# Redesigning an antibody Fv against an ArsR-type protein

The target was an HTH arsR-type domain-containing protein from Bacteroidota.

Target sequence: MRKTKVTFDNEKLHVSCELMRALAHPLRLKILEFIDMNDCIHVNKIYNTLNLEQSITSQHLRILRLAGVVEANRDGKYIHYTINYDIVEKAKRAVNRFLGK

Starting Fv, numbered sequentially along each chain: VH: DVQLQESGPSLVKPSQTLSLTCSVTGDSISDDSWSWIRKFPGNRLEYMGYVTGLGINNYNPSLKSRISITRDTSKNQYYLDLNSVTTEDTATYYCANTTGYYWGQGTLVTVSA VL: DIVLTQSPATLSVTPGNSVSLSCRASQSVGSPVHWYQQKSHESPRLLIKFGSELESGIPSRFSGSGSGTDFTLSINSVETEDFGMYFCQQRLRSSRTFGGGTKLEIK

All structures and binding changes described here were predicted by a computational model, not measured.

## Trial 1

The replacements heavy G53→R / light R91→V / light R96→Q were predicted to weaken binding severely. In the starting design, the first baseline, heavy G53 made a backbone hydrogen bond with target L66, while light R91 and R96 formed salt bridges with target E71 and D86. The variant could not be placed reliably, perhaps because it added bulk at a close approach while removing complementary charges.

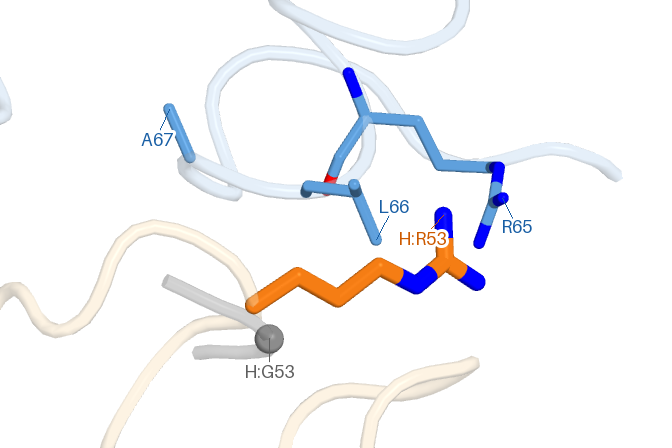
Heavy G53→R laid onto the earlier pose near target R65, L66 and A67, with the old side chain gray, the new one orange and target residues blue. Throughout, dashed lines are the polar contacts of just the one model drawn; the discussion ignores those that don't recur across predictions.

## Trial 2

Heavy Y50→N / heavy L54→Y was predicted to be damaging. Heavy Y50 had hydrogen-bonded to target D86 and rested against I87, but the shorter asparagine reached neither steadily. Heavy Y54 kept the leucine's contacts and added target I63. Meanwhile, target D86 traded heavy N58 and light R96 for light R93 and S94, and the gains apparently fell short of the losses.

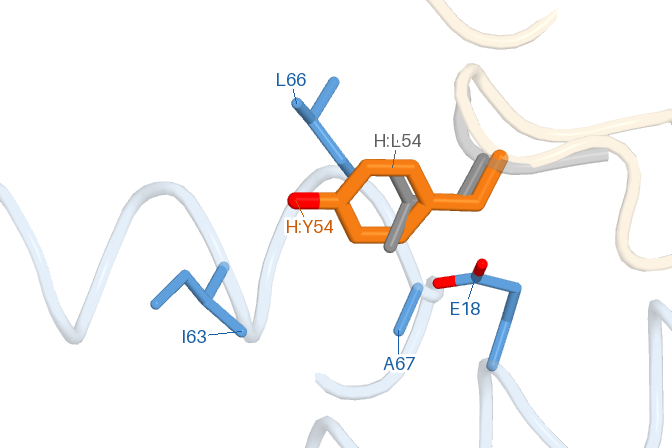
Heavy L54→Y beside target E18, I63, L66 and A67.

## Trial 3

Together, heavy G53→W / heavy N58→W / light L92→F / light R96→N were predicted to be highly damaging. No dependable complex emerged. Heavy N58 and light R96 had both engaged target D86, and the new rings may also have crowded the surface around target L66, Y85 and I87.

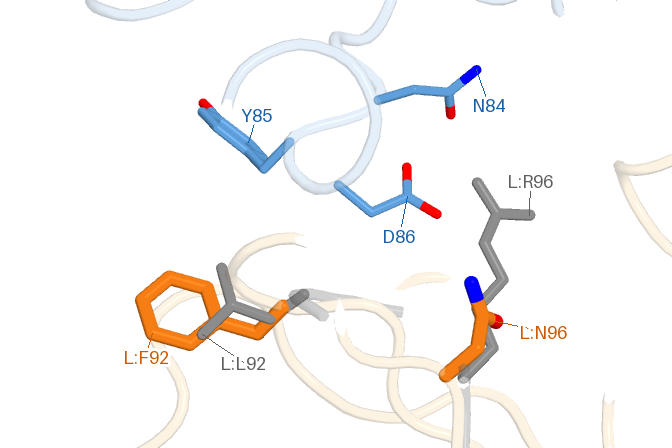
Light L92→F / light R96→N laid onto the earlier pose near target N84, Y85 and D86.

## Trial 4

With heavy D31→Y / heavy Y50→F / light L92→I, binding was predicted to weaken sharply. The original residues had met target R65, D86 and I87, and Y85, respectively. Removing an acid near an arginine, or the hydroxyl that bonded to D86, could have hurt, but the variant's position was too uncertain to tell.

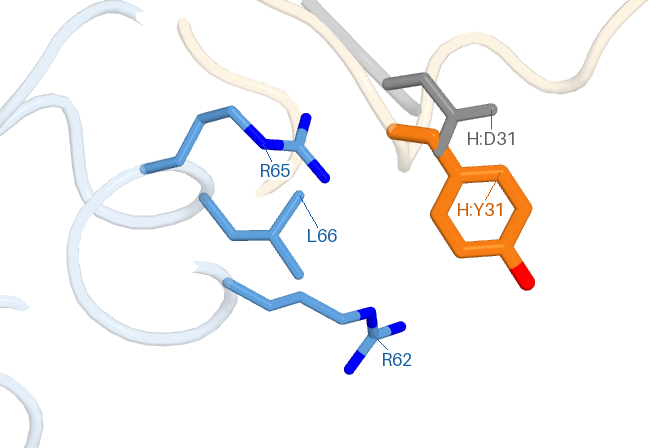
Heavy D31→Y near target R62, R65 and L66.

## Trial 5

Light G30→R / light P32→R / light G51→A was predicted to strengthen binding and became the baseline. None of these positions had held a steady contact. Now light R30 formed a salt bridge with target D39 and a hydrogen bond to Y85, while light R32 bonded to the backbone of target I83. Both arginines also lay against Y85. Their long reach probably outweighed the lost bridge between light R91 and target E71. Light A51 gained no contact.

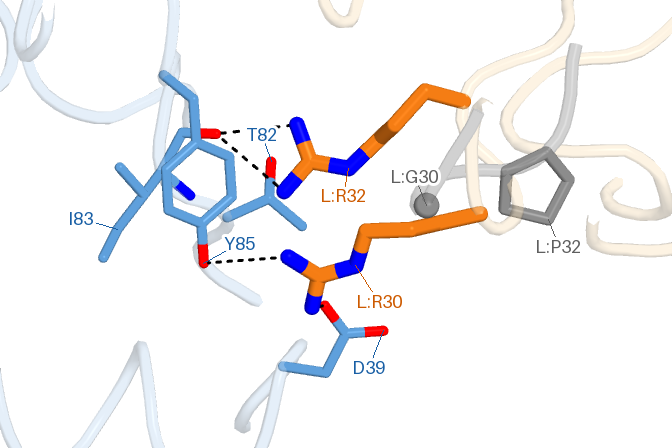
Light P32→R / light G30→R near target D39, T82, I83 and Y85, with the old binder laid onto the new pose.

## Trial 6

The combination heavy G53→A / heavy L54→I / heavy I56→V / light S94→G was predicted to be advantageous, and all four replacements were carried forward. Heavy A53 kept its backbone bond to target L66 and added packing there. Heavy I54 picked up target E18, while the smaller heavy V56 released E18 and A67 but retained V15, L19 and K90.

The backbone of light G94 bonded to target D86. Light R91 regained target E71, and light R96 switched from D86 to E71. A snugger fit against the helices may have helped, though no single replacement can take the credit.

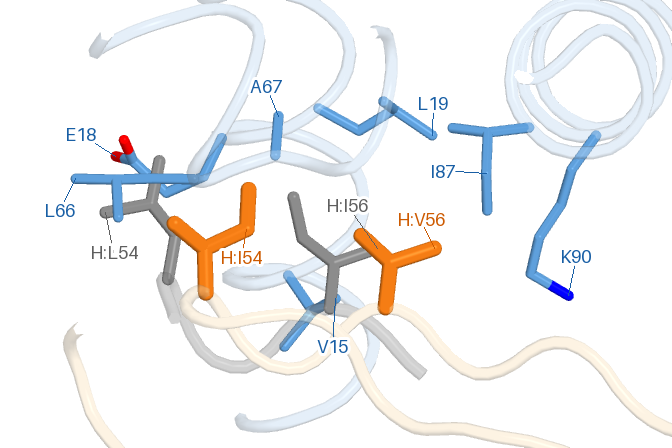
Heavy I56→V / heavy L54→I among target V15, E18, L19, L66, A67 and K90.

## Trial 7

Heavy G55→F / heavy N57→L / heavy T99→R / light R30→D was predicted to weaken binding. Reversing the charge at light 30 erased its contacts with target D39 and Y85, the likeliest cost. Heavy R99 gained a hydrogen bond to the backbone of target A72, and heavy Y101 gained one to target N73. Contacts at heavy 55 and 57 were unchanged.

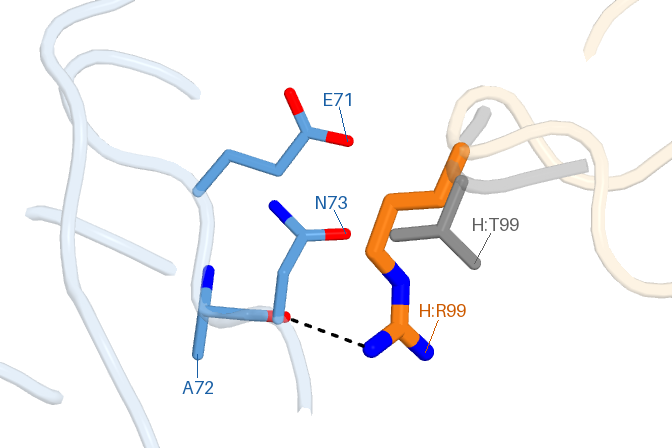
Heavy T99→R beside target E71, A72 and N73.

## Trial 8

The set heavy V56→R / light R93→Q / light R96→Y was predicted to be very damaging. The model found no convincing arrangement. Arginine probably suited the nonpolar patch at target V15 and L19 poorly, and tyrosine could not reproduce light R96's salt bridge with target E71. Light R93 had only grazed the target.

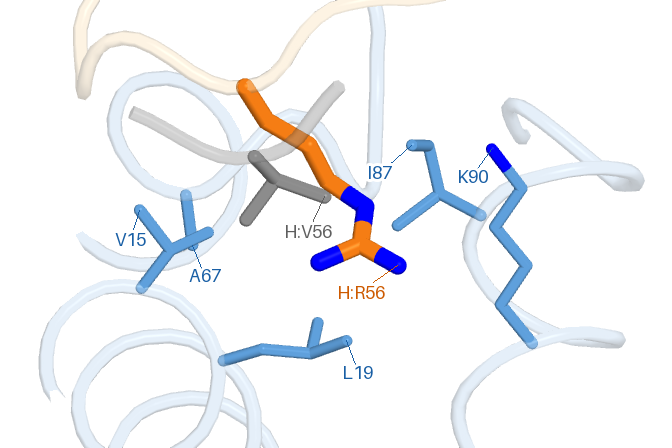
Heavy V56→R near target V15, L19, A67, I87 and K90.

## Trial 9

Pairing heavy I54→V / light F50→R was predicted to weaken binding greatly. Heavy V54 kept the isoleucine's partners. Light F50 had lain against target N73 and T82, whereas arginine met C40 and T82. Target D86 lost light G94 but gained heavy Y50 and light R96. Losing the aromatic face may have mattered, but these contacts do not explain so large a drop.

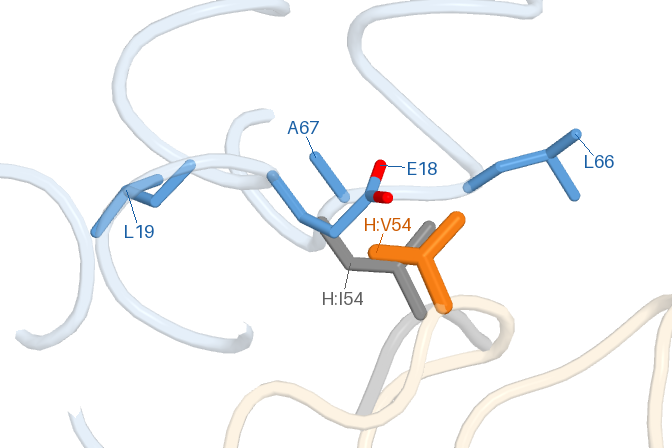
Heavy I54→V beside target E18, L19, L66 and A67.

## Trial 10

Heavy D31→Q / heavy I54→M / heavy G55→V / heavy V56→I was predicted to be damaging. Neutral glutamine reduced heavy D31's salt bridge with target R62 to a hydrogen bond. The backbones of heavy M54 and V55 bonded to target H14, and heavy I56 recovered target E18 and A67 while leaving K90. The lost charge pair or altered packing may have cancelled these gains.

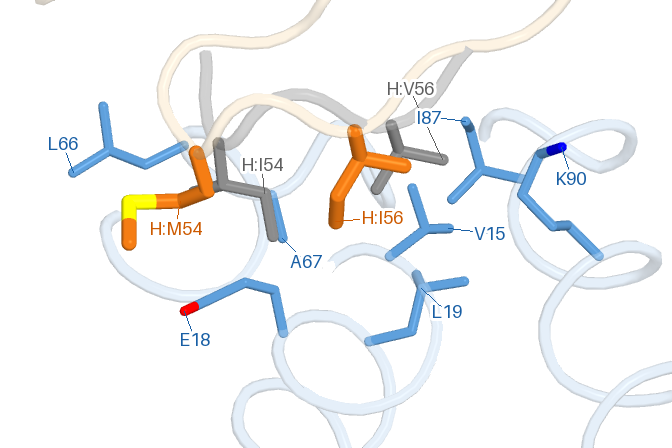
Heavy V56→I / heavy I54→M among target V15, E18, L19, L66, A67 and K90.

## Trial 11

Binding was predicted to weaken with light R91→Y / light R96→N. Both arginines had formed salt bridges with target E71. The tyrosine merely brushed that glutamate and the asparagine had no stable partner, suggesting that positive charge mattered here.

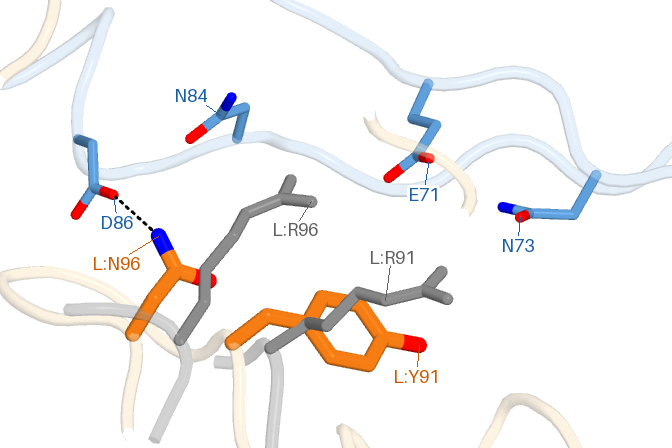
Light R96→N / light R91→Y near target E71, N73, N84 and D86.

## Trial 12

The replacements heavy I54→V / heavy G55→P / heavy N58→I were predicted to be damaging. Heavy I58 sat more closely against target D86, I87 and K90, but heavy 54 lost its backbone bond to target L66. Valine had preserved that bond in trial 9, so the neighbouring proline may have distorted the loop.

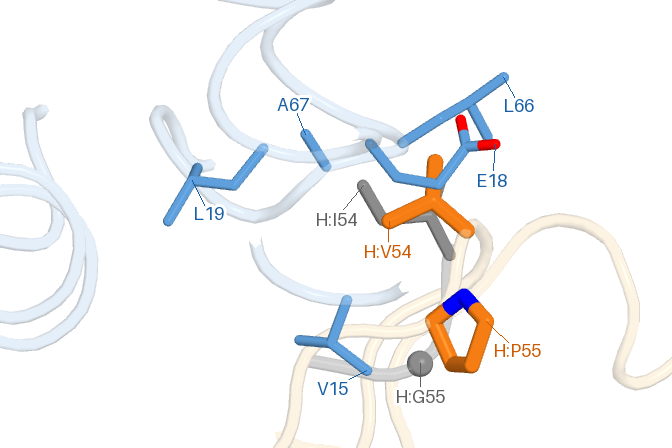
Heavy I54→V / heavy G55→P near target V15, E18, L19, L66 and A67.

## Trial 13

Heavy T52→L / heavy A53→M / light G94→W was predicted to weaken binding drastically. The small originals had hydrogen-bonded at close range to target A67, L66 and D86, respectively. Larger side chains plausibly did not fit, and leucine lacks threonine's hydroxyl, although there was no trustworthy structure to confirm either idea.

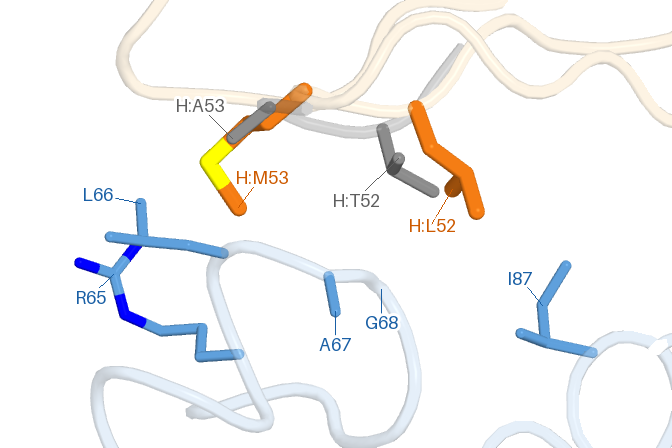
Heavy T52→L / heavy A53→M near target R65, L66, A67, G68 and I87.

## Trial 14

Heavy T99→Q / light R93→K was predicted to strengthen binding, and both replacements joined the baseline. Heavy Q99 stayed against target E71 and hydrogen-bonded to the backbone of A72, while heavy Y101 bonded to target N73. Light K93 remained peripheral, making the longer glutamine the likelier contributor. Similar bonds had appeared in trial 7, where other changes may have masked their value.

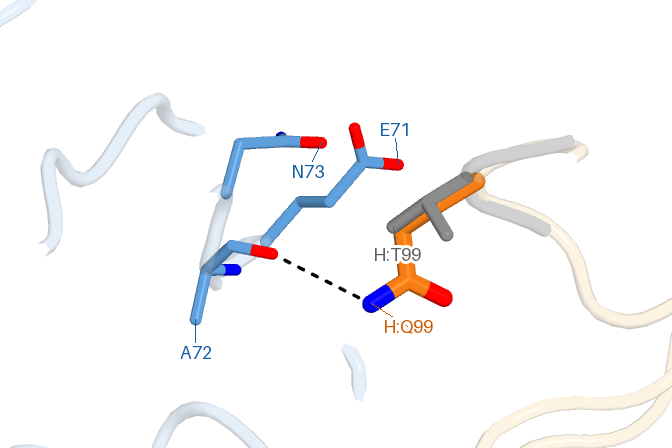
Heavy T99→Q beside target E71, A72 and N73.

## Trial 15

Heavy D31→E / heavy N57→T / light E53→M was predicted to be tolerated, leaving binding essentially unchanged, so the baseline stayed. Heavy E31 kept the salt bridge with target R62 and added one to R65. Heavy T57 preserved the backbone bond to target K90. Light M53 removed a negative charge near target D75 but exchanged a hydrogen bond to H80 for packing, so the effects may have balanced.

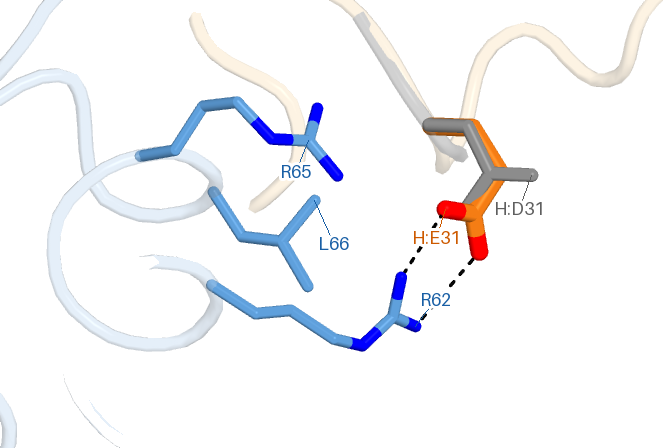
Heavy D31→E near target R62, R65 and L66.

## The resulting design

The best design came from trial 14 and combined the replacements of trials 5, 6 and 14. It was predicted to bind far more strongly than the starting Fv, with a confidently modelled interface.

Final sequence: VH: DVQLQESGPSLVKPSQTLSLTCSVTGDSISDDSWSWIRKFPGNRLEYMGYVTAIGVNNYNPSLKSRISITRDTSKNQYYLDLNSVTTEDTATYYCANTQGYYWGQGTLVTVSA VL: DIVLTQSPATLSVTPGNSVSLSCRASQSVRSRVHWYQQKSHESPRLLIKFASELESGIPSRFSGSGSGTDFTLSINSVETEDFGMYFCQQRLKGSRTFGGGTKLEIK

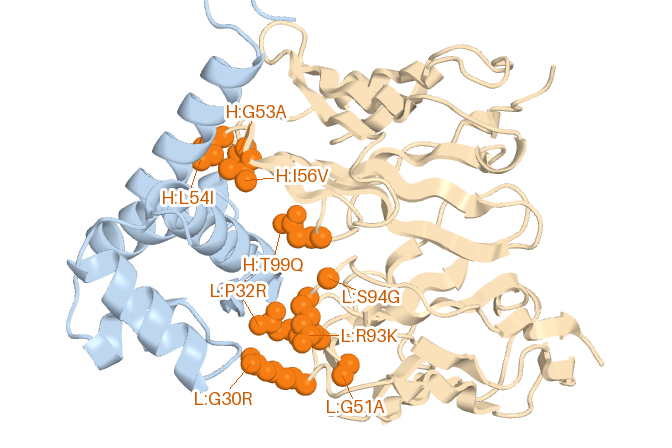
The final complex, with the target pale blue, the binder pale orange and side chains that differ from the start as orange spheres.

## What this target wants from a binder

Along the target's helical surface at V15, L19, L66 and A67, the predictions favored a compact heavy-chain loop: small T52 and A53, aliphatic I54 and V56, and backbone bonds to target L66. Nearby, they favored an acid at heavy 31 facing target R62, and heavy Y50 against target I87.

The target's acids drew light-chain arginines, with R30 and R32 at target D39, and R91 and R96 at target E71. The favored design also set aromatic light F50 against the target's strands, placed light G94 beside target D86, and reached target A72 and N73 with hydrogen bonds from heavy Q99 and Y101.

The predictions disfavored designs with bulk at heavy 52 or 53, proline at heavy 55, arginine at heavy 56 or light 50, an acid at light 30, or the loss of light R96. Because every trial combined replacements, each of these preferences remains an inference.